# Comparing substitutions in an antibody Fv designed against NapD

The target is the chaperone NapD from Burkholderiales.

Target sequence: MSEELHITSLVVHAVTSSVADVIETIAALPDAQVHGVDAARGKLVVTLEAATSGAILDQIELIRQARGVLTVAMVYQHTESLETLSTEINHVD

Starting Fv, with VH and VL each numbered sequentially: VH: QVQLVQSGAEVKKPGASVKVSCKASGYTLTHSNIHWVRQAPGQGLEWMGRIVFNFGSTKYAPRLQDRVTMTRDTSTSTVYMELSSLRSEDTAVYYCARWNIYELSLDYWGQGTTVTVSS VL: DVVMTQSPLSLPVTLGQPASISCKSSQSLVGLFGWFELNWFQQRPGQSPRRLIYEVSKRASGVPDRFSGSGSGTDFTLKISRVEAEDVGVYYCMQYVNFPLTFGQGTRLEIK

Here is the predicted structure of the unmutated complex.
Amino acid sequence: MSEELHITSLVVHAVTSSVADVIETIAALPDAQVHGVDAARGKLVVTLEAATSGAILDQIELIRQARGVLTVAMVYQHTESLETLSTEINHVD
Amino acid sequence: QVQLVQSGAEVKKPGASVKVSCKASGYTLTHSNIHWVRQAPGQGLEWMGRIVFNFGSTKYAPRLQDRVTMTRDTSTSTVYMELSSLRSEDTAVYYCARWNIYELSLDYWGQGTTVTVSS
Amino acid sequence: DVVMTQSPLSLPVTLGQPASISCKSSQSLVGLFGWFELNWFQQRPGQSPRRLIYEVSKRASGVPDRFSGSGSGTDFTLKISRVEAEDVGVYYCMQYVNFPLTFGQGTRLEIK
Repeated sequence: MSEELHITSLVVHAVTSSVADVIETIAALPDAQVHGVDAARGKLVVTLEAATSGAILDQIELIRQARGVLTVAMVYQHTESLETLSTEINHVD
Repeated sequence: QVQLVQSGAEVKKPGASVKVSCKASGYTLTHSNIHWVRQAPGQGLEWMGRIVFNFGSTKYAPRLQDRVTMTRDTSTSTVYMELSSLRSEDTAVYYCARWNIYELSLDYWGQGTTVTVSS
Repeated sequence: DVVMTQSPLSLPVTLGQPASISCKSSQSLVGLFGWFELNWFQQRPGQSPRRLIYEVSKRASGVPDRFSGSGSGTDFTLKISRVEAEDVGVYYCMQYVNFPLTFGQGTRLEIK
């Protein structure tokens, strides 16, 4: 089986006073990205990418355990082969 | 209010390295990610990478990842970008810019540092 | 990499008249909940870039309301309702959907 890319979107709910710290914790993860911020409601939209679903689940758990995180909800999950992604999305190989 | 002040212009020979500094003031840098963007003469903007100030975690543009290193000094609110193995095509103005973590955009830019690589 | 294509690359405009700059991406910039991950920057002659528009249509602090942004999916537009002399410069769009962050080639706005 070829290498895979697992792509997961999360809604992270954090204590409002912790939003900046949570955002920075997520930004420090190797393959995580914050795509939306509602600071007043403490909600973040985050994507994770990893080679395995186990690595995705490990990163979700790291986020869930971060100080100030109240909940982490997975709202989208997709798996695609790296060959397909390299051809269609990344123009640099 | 928020200021990013960069080190002065540099002239380098091919094969050398350059280290540009970017000092933040007028704001608590602890919630800022700093990006580096360069602009060759007469050309557009090229993203080089960014550093998460509090953690020191970096992401680099793939084209530059073998030659670029970004570091920070929390005690002086300063970030550094070092580019090694310089080539003439590295001649550019190098900007640091603050990533606003709430608005998800580059909201404040340094004045730029001209790096000239000449043989 | 996501390719950002601007048009026109050169835009001469009569003072007081409207201007419109197009930015097209090689892939959709839509986020999961309807966010489009595109920013606009202005670079006046001899100056650093400055932020004009974030999240497609939100004006940065201090940006006059004659600047507006719109678009969705892969097609985005920056409009200036009445061009003033201080608007001379190069305008760049930028995406942040994927690393590396990428900019359009720039549109040079000049008063004719």

All structures and binding effects described here are computed predictions, with no experimental measurements behind them.

## 1. VH position 102

The substitution is Y to V at position 102 of VH, in CDR-H3, where the tyrosine rests against A39 in a NapD loop. Predicted affinity falls sharply, and the starting design remains the template. No reliable complex emerges. A short, branched valine probably cannot span the distance that the aromatic ring covers.

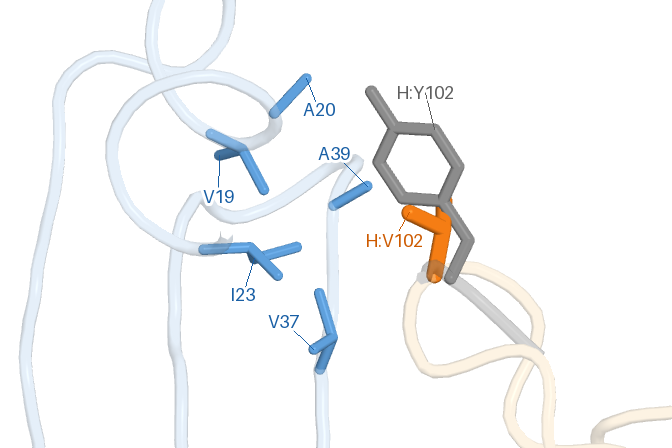
Y to V at VH position 102, with the old side chain in gray, the new one in orange, and NapD V19, A20, I23, V37 and A39 in blue. In every panel, a dashed line is a polar contact in that particular model; only those that persist from model to model count as bonds in the text.

## 2. VH position 57 and VL position 35

This variant combines S to A at position 57 of VH with W to F at position 35 of VL. The CDR-H2 serine touches NapD A28 on a helix, while the CDR-L1 tryptophan covers NapD strand residues G36 and V45. The variant is a better predicted binder and becomes the template.

Both new residues keep those partners, and VH H31 gains contact with NapD D21. Alanine may suit the small nonpolar contact, or the smaller ring may fit the strands more easily, but this pair alone cannot distinguish the two.

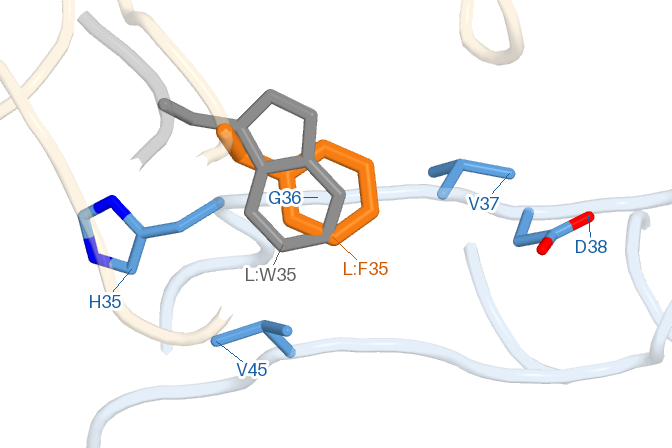
W to F at VL position 35, beside NapD H35, G36, V37, D38 and V45.

## 3. VH position 102 and VL position 33

Here Y to P at position 102 of VH accompanies F to R at position 33 of VL. The tyrosine contacts NapD A39, and the CDR-L1 phenylalanine lies on NapD V11 and V45. The pair scores far below the template and is dropped.

Its binding orientation is uncertain. Proline could distort CDR-H3, and arginine would bring a charge onto a hydrophobic patch.

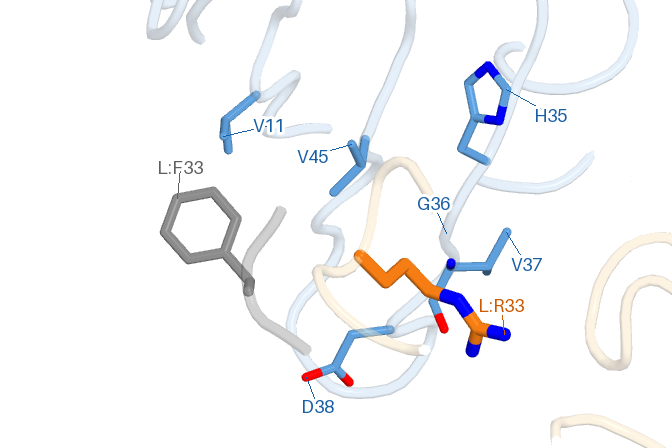
F to R at VL position 33, overlaid on the template's pose near NapD V11, G36 and V45.

## 4. VL position 36

The only substitution is F to G at position 36 of VL, a CDR-L1 site with no persistent target contact. Predicted affinity rises, so the glycine is carried forward.

Glycine makes no steady contact either, but backbone hydrogen bonds appear from VH H31 to NapD E24 and from VL V97 to NapD Q33. The effect looks indirect: removing the ring or freeing the backbone may let the loops settle more comfortably.

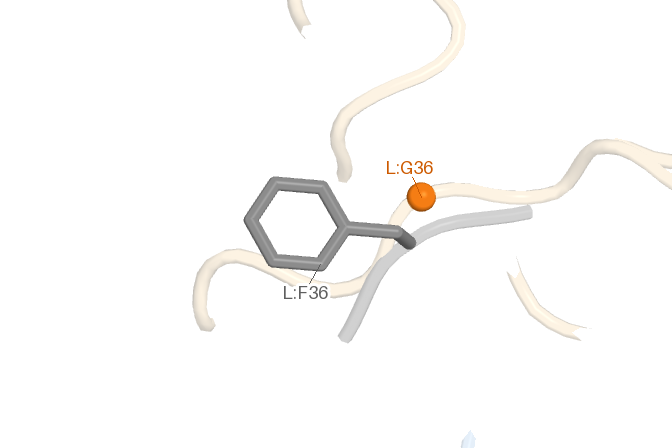
F to G at VL position 36, with no NapD residue near enough to show.

## 5. VH position 57 and VL position 33

A to L at position 57 of VH is paired with F to N at position 33 of VL. The alanine meets NapD A28, and the phenylalanine covers NapD V11, V45 and V75. Together they are predicted to weaken binding greatly, and the template stays.

The Fv cannot be placed with confidence. Asparagine is probably too small and polar for the valine cluster, while leucine may crowd the helix.

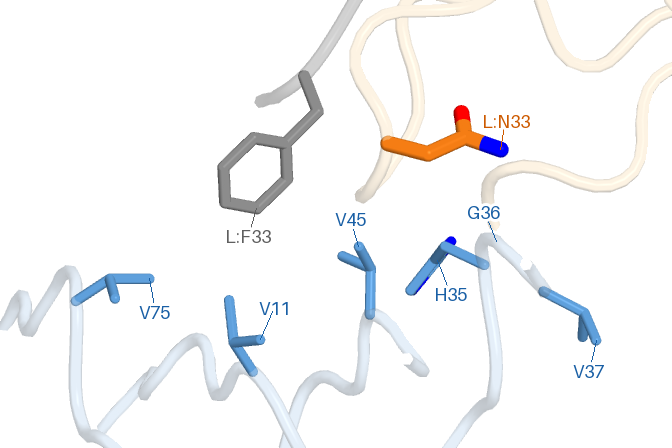
F to N at VL position 33, superimposed on the template's pose near NapD V11, V45 and V75.

## 6. VH positions 31 and 54

VH receives H to Y at position 31 and N to D at position 54. The CDR-H1 histidine lies against NapD A20, D21 and E24, and both original residues hydrogen-bond to that glutamate. This is a much poorer predicted binder and is not kept.

The Fv shifts, leaving VH Y31 touching only NapD E24 and VH D54 without a steady partner. VH R50 and V52 also lose NapD A27. Aspartate is likely repelled by the glutamate, and tyrosine may not reproduce histidine's hydrogen-bond geometry.

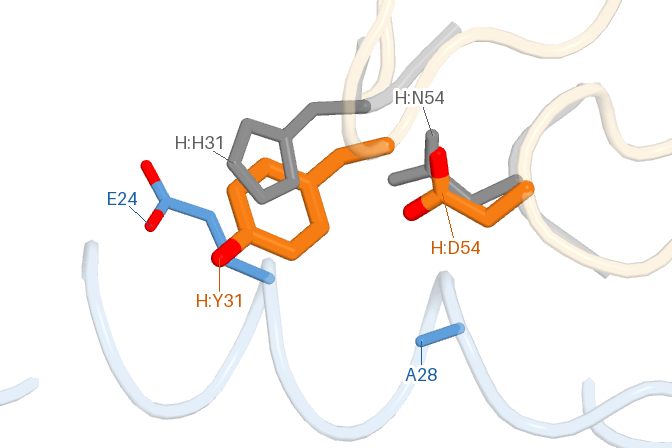
H to Y at VH position 31 and N to D at VH position 54, near NapD E24 and A28, with the template overlaid on the new pose.

## 7. VH position 59 and VL position 96

The substitutions are K to W at position 59 of VH and Y to F at position 96 of VL. The CDR-H2 lysine hydrogen-bonds to the backbone of NapD P30, while the CDR-L3 tyrosine uses its own backbone to bond with NapD Q33. Predicted affinity falls steeply, and neither is retained.

There is no dependable structure to inspect. Phenylalanine could still make the backbone bond, so suspicion falls on replacing a flexible lysine with a bulky ring, although that effect is not isolated.

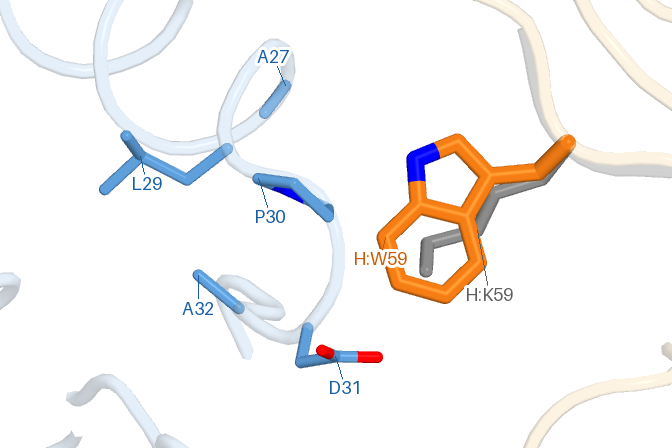
K to W at VH position 59, placed on the template's pose near NapD A27, P30 and D31.

## 8. VL position 37

E to Y at position 37 of VL replaces a CDR-L1 glutamate that touches and hydrogen-bonds to NapD H35. The variant scores below the template, so glutamate stays.

Tyrosine still touches the histidine but loses the hydrogen bond. Although VL Y96 gains a backbone bond to NapD H35, VH L104, VL F35 and VL V97 lose their contacts with NapD G36, V45 and Q33, respectively. A carboxylate seems the better partner for this histidine, and the ring may displace its neighbors.

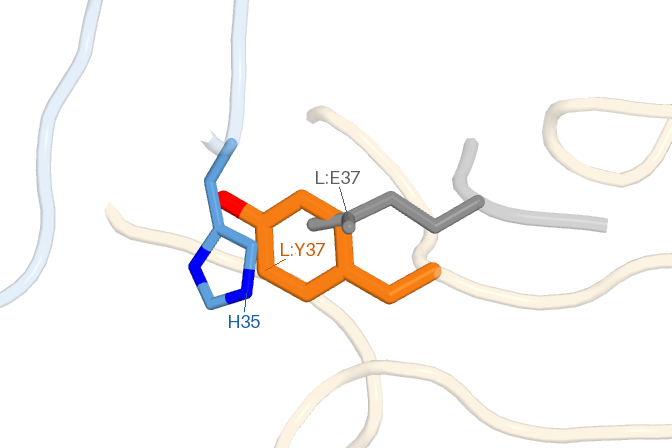
E to Y at VL position 37, next to NapD H35.

## 9. VH position 55 and VL position 32

This variant carries F to V at position 55 of VH and L to Q at position 32 of VL. The CDR-H2 phenylalanine spans NapD E24, T25 and A28, and the CDR-L1 leucine meets NapD Y76. Binding is predicted to weaken considerably, leaving the template unchanged.

Valine only grazes NapD A28, and VH H31 loses its backbone bond to NapD E24. Glutamine keeps NapD Y76 and adds a hydrogen bond to NapD S9, so lost coverage of the helix is the likelier cause.

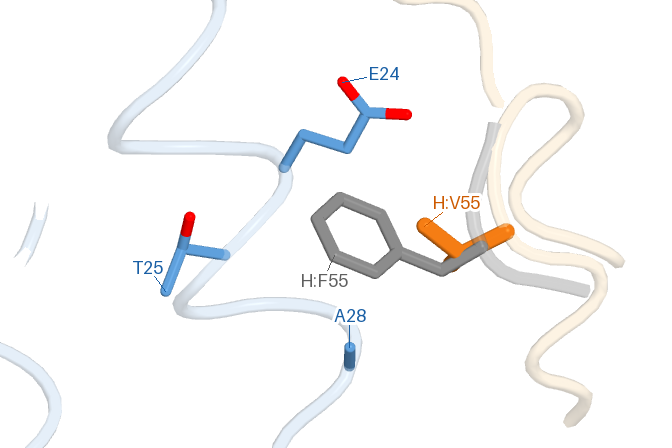
F to V at VH position 55, facing NapD E24, T25 and A28.

## 10. VH positions 55 and 57

In CDR-H2, F to Q at position 55 comes with A to I at position 57. Both original residues touch NapD A28, and the ring also reaches NapD E24 and T25. The result is a far poorer predicted binder and is set aside.

No trustworthy pose is found. Glutamine lacks the ring's broad nonpolar face, and isoleucine may be too bulky so close to the helix.

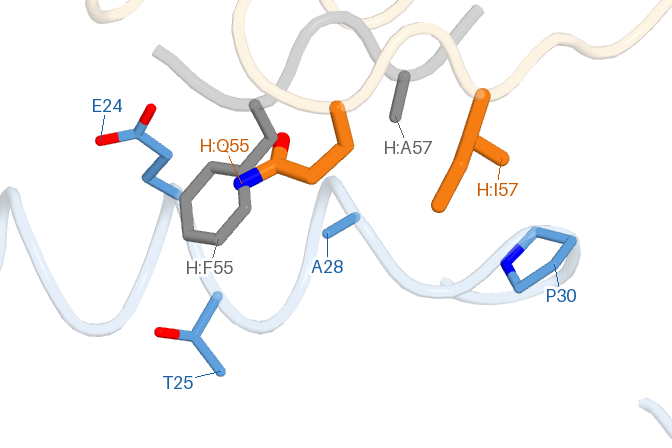
F to Q at VH position 55 and A to I at VH position 57, with NapD E24, T25, A28 and P30.

## 11. VH position 104 and VL position 33

L to Y at position 104 of VH is combined with F to Y at position 33 of VL. The CDR-H3 leucine lies along NapD H35, G36 and V37, and the phenylalanine sits on the target's valine cluster. The variant scores far below the template and is discarded.

Its placement is unresolved. Tyrosine may overfill the leucine's space, or the added hydroxyl on VL may be buried among valines without a polar partner.

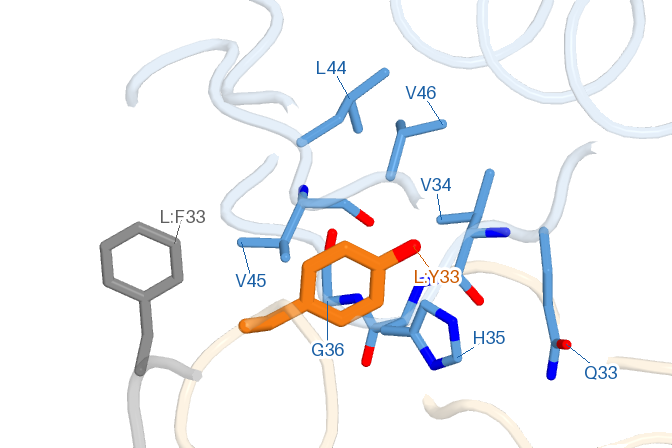
F to Y at VL position 33, overlaid on the template's pose near NapD H35, G36 and V45.

## 12. VH positions 31 and 104

VH takes H to Y at position 31 and L to I at position 104. The histidine engages NapD A20, D21 and E24, and the leucine contacts NapD H35 through V37. Predicted affinity falls a long way, and the template is kept.

The Fv adopts a different pose. Tyrosine touches NapD E24 and A27 without hydrogen bonding, while isoleucine misses NapD V37. As in variant 6, losing histidine's polar contacts plausibly loosens the hold on the helix.

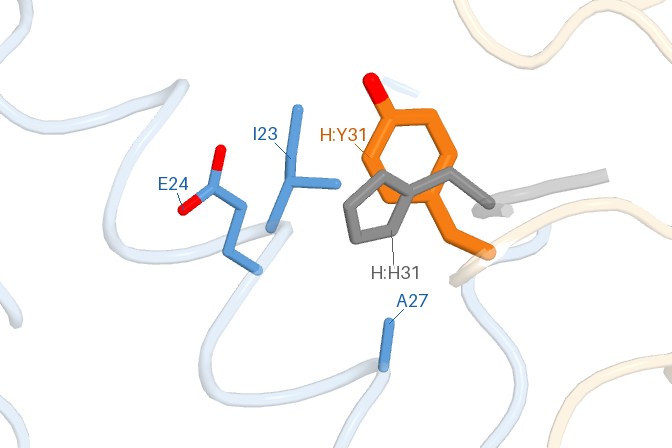
H to Y at VH position 31, near NapD I23, E24 and A27, with the template superimposed on the new pose.

## 13. VH position 33 and VL position 96

Here N to I at position 33 of VH joins Y to R at position 96 of VL. The CDR-H1 asparagine just brushes NapD A27, and the tyrosine's backbone bonds to NapD Q33. The pair is predicted to strengthen binding, and both enter the template.

Arginine preserves that bond and adds one to the backbone of NapD H35. VH Y102 gains NapD I23, while VH N54 loses its packing against NapD E24. Isoleucine remains marginal, so arginine's long hydrogen-bond donor is the more visible explanation, though either substitution could contribute.

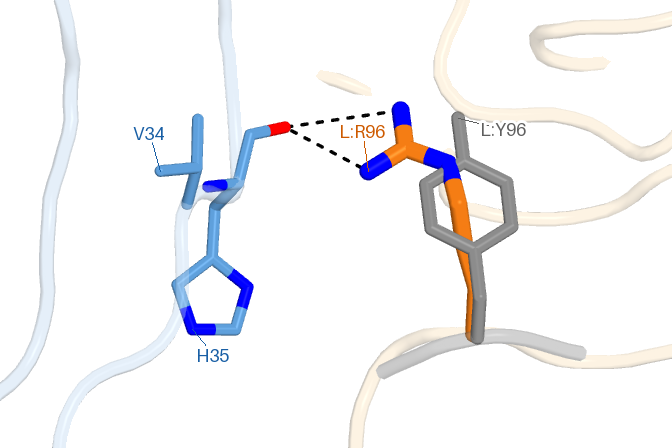
Y to R at VL position 96, beside NapD V34 and H35.

## 14. VH positions 31 and 102

The VH substitutions are H to F at position 31 and Y to I at position 102. The histidine now hydrogen-bonds to NapD D21 and E24, and the tyrosine touches NapD I23 and A39. This variant is a much poorer predicted binder and goes no further.

The complex is too uncertain for contacts to be assigned. Phenylalanine's side chain cannot hydrogen-bond to the acids, and isoleucine probably lacks reach, like valine in variant 1.

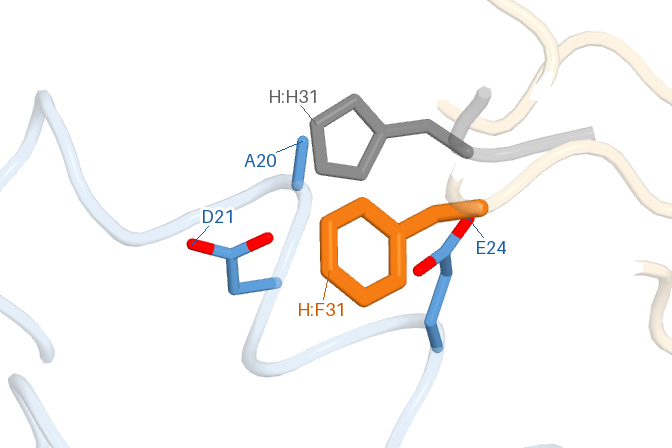
H to F at VH position 31, placed on the template's pose with NapD A20, D21 and E24.

## 15. VH position 31 and VL position 96

H to Q at position 31 of VH accompanies R to Y at position 96 of VL. The histidine bonds to NapD D21 and E24, and the arginine to NapD Q33 and H35. Predicted affinity falls markedly, so both original residues stay.

In a shifted pose, glutamine keeps the bond to NapD D21 and the backbone bond to E24, but loses the side-chain bond to E24 and the packing against A20 and D21. Tyrosine gives up the bond to NapD H35, and VH Y102 loses NapD I23. Both substitutions may share the cost.

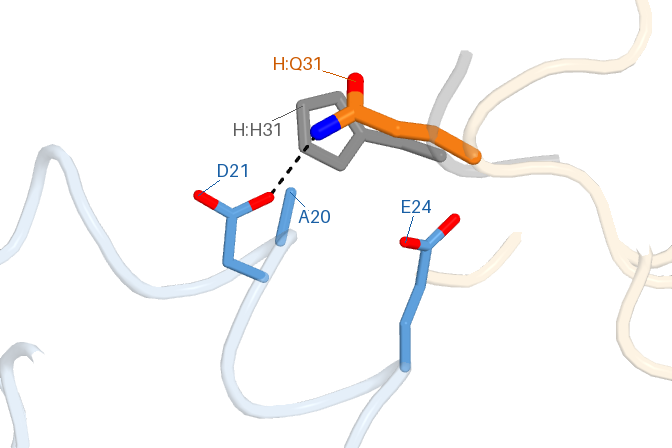
H to Q at VH position 31, alongside NapD A20, D21 and E24.

## 16. VH position 57

A to S at position 57 of VH restores the starting residue where alanine touches NapD A28. Predicted affinity is essentially unchanged, and the template keeps alanine.

Serine holds the contact and adds a hydrogen bond to the backbone of NapD A28, perhaps just repaying the cost of desolvating its hydroxyl. This suggests that VL F35 drove the gain in variant 2, although the background has since changed.

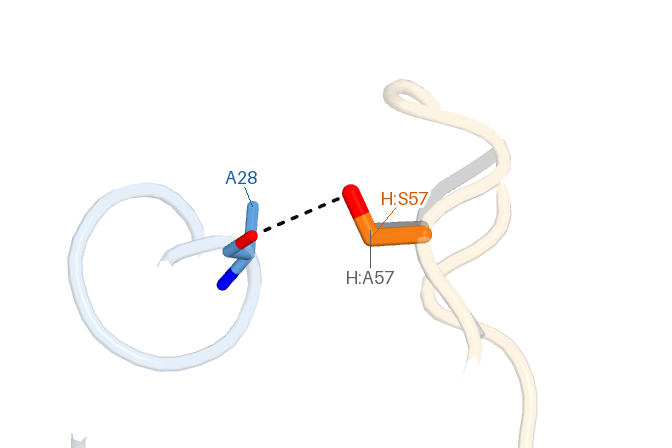
A to S at VH position 57, next to NapD A28.

## 17. VH position 104 and VL position 99

This variant pairs L to I at position 104 of VH with F to M at position 99 of VL. The leucine covers NapD H35 through V37, and the CDR-L3 phenylalanine leans on NapD Q33. It scores about level with the template and is not adopted.

Isoleucine keeps the leucine's partners, methionine only skims NapD Q33, and VL F35 picks up NapD H35. A similarly sized aliphatic residue appears acceptable at VH 104, which points toward VH Y31 as the main problem in variant 12.

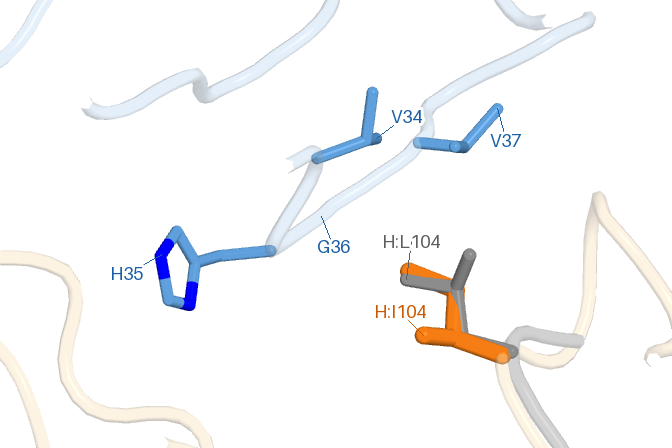
L to I at VH position 104, along NapD V34, H35, G36 and V37.

## 18. VH position 30 and VL position 32

T to V at position 30 of VH comes with L to I at position 32 of VL. The CDR-H1 threonine lightly touches NapD E24, and the leucine rests on NapD Y76. Predicted binding hardly moves, so the template stands.

Both contacts persist, and VL F35 gains NapD H35. These substitutions largely preserve size, which probably explains the tolerance.

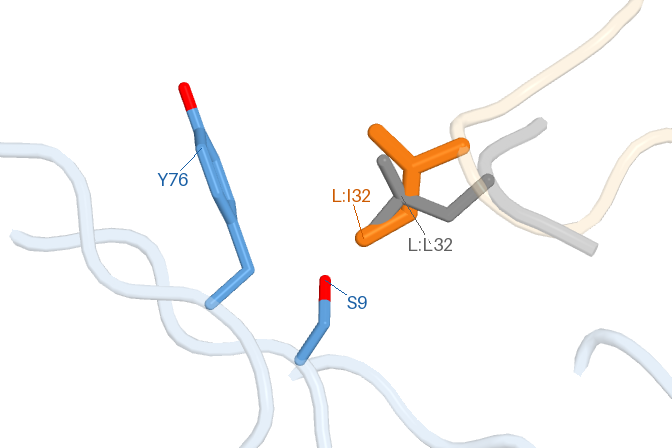
L to I at VL position 32, near NapD S9 and Y76.

## What the predictions favor against NapD

The best design overall is variant 13: VH: QVQLVQSGAEVKKPGASVKVSCKASGYTLTHSIIHWVRQAPGQGLEWMGRIVFNFGATKYAPRLQDRVTMTRDTSTSTVYMELSSLRSEDTAVYYCARWNIYELSLDYWGQGTTVTVSS VL: DVVMTQSPLSLPVTLGQPASISCKSSQSLVGLFGFGELNWFQQRPGQSPRRLIYEVSKRASGVPDRFSGSGSGTDFTLKISRVEAEDVGVYYCMQRVNFPLTFGQGTRLEIK

It scores far above the start and has a confidently modelled interface. VH carries N to I at position 33 and S to A at position 57. VL carries W to F at position 35, F to G at position 36 and Y to R at position 96.

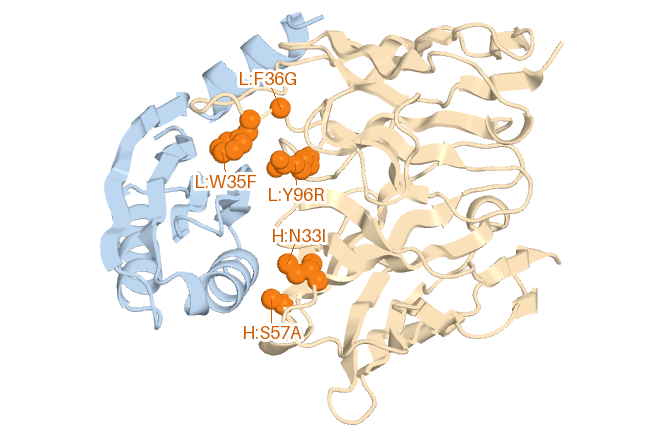
The final complex, with NapD in pale blue, the Fv in pale orange and side chains that differ from the start as orange spheres.

Along the NapD helix, the predictions favor hydrogen-bond donors facing the acidic D21 and E24, supplied by VH H31 and N54. They also favor aromatic rings at VH 55 and 102, and a small alanine or serine at VH 57. VH R50 and K59 reach the target's backbone at the helix end and the following loop.

On the strands, they favor phenylalanines at VL 33 and 35 over the valine-rich surface, with leucine or isoleucine at VH 104. NapD H35 is best served by VL E37 at its side chain and, probably, VL R96 at its backbone. Glycine is preferred to phenylalanine at VL 36, even without a steady target contact.

The clearest things to avoid, each tested alone, are shrinking VH Y102 to valine and replacing VL E37 with tyrosine. Paired substitutions argue less directly against polar groups on the valine cluster, an acid facing NapD E24, bulky residues at VH 57 or 59, and giving up VH H31 or F55.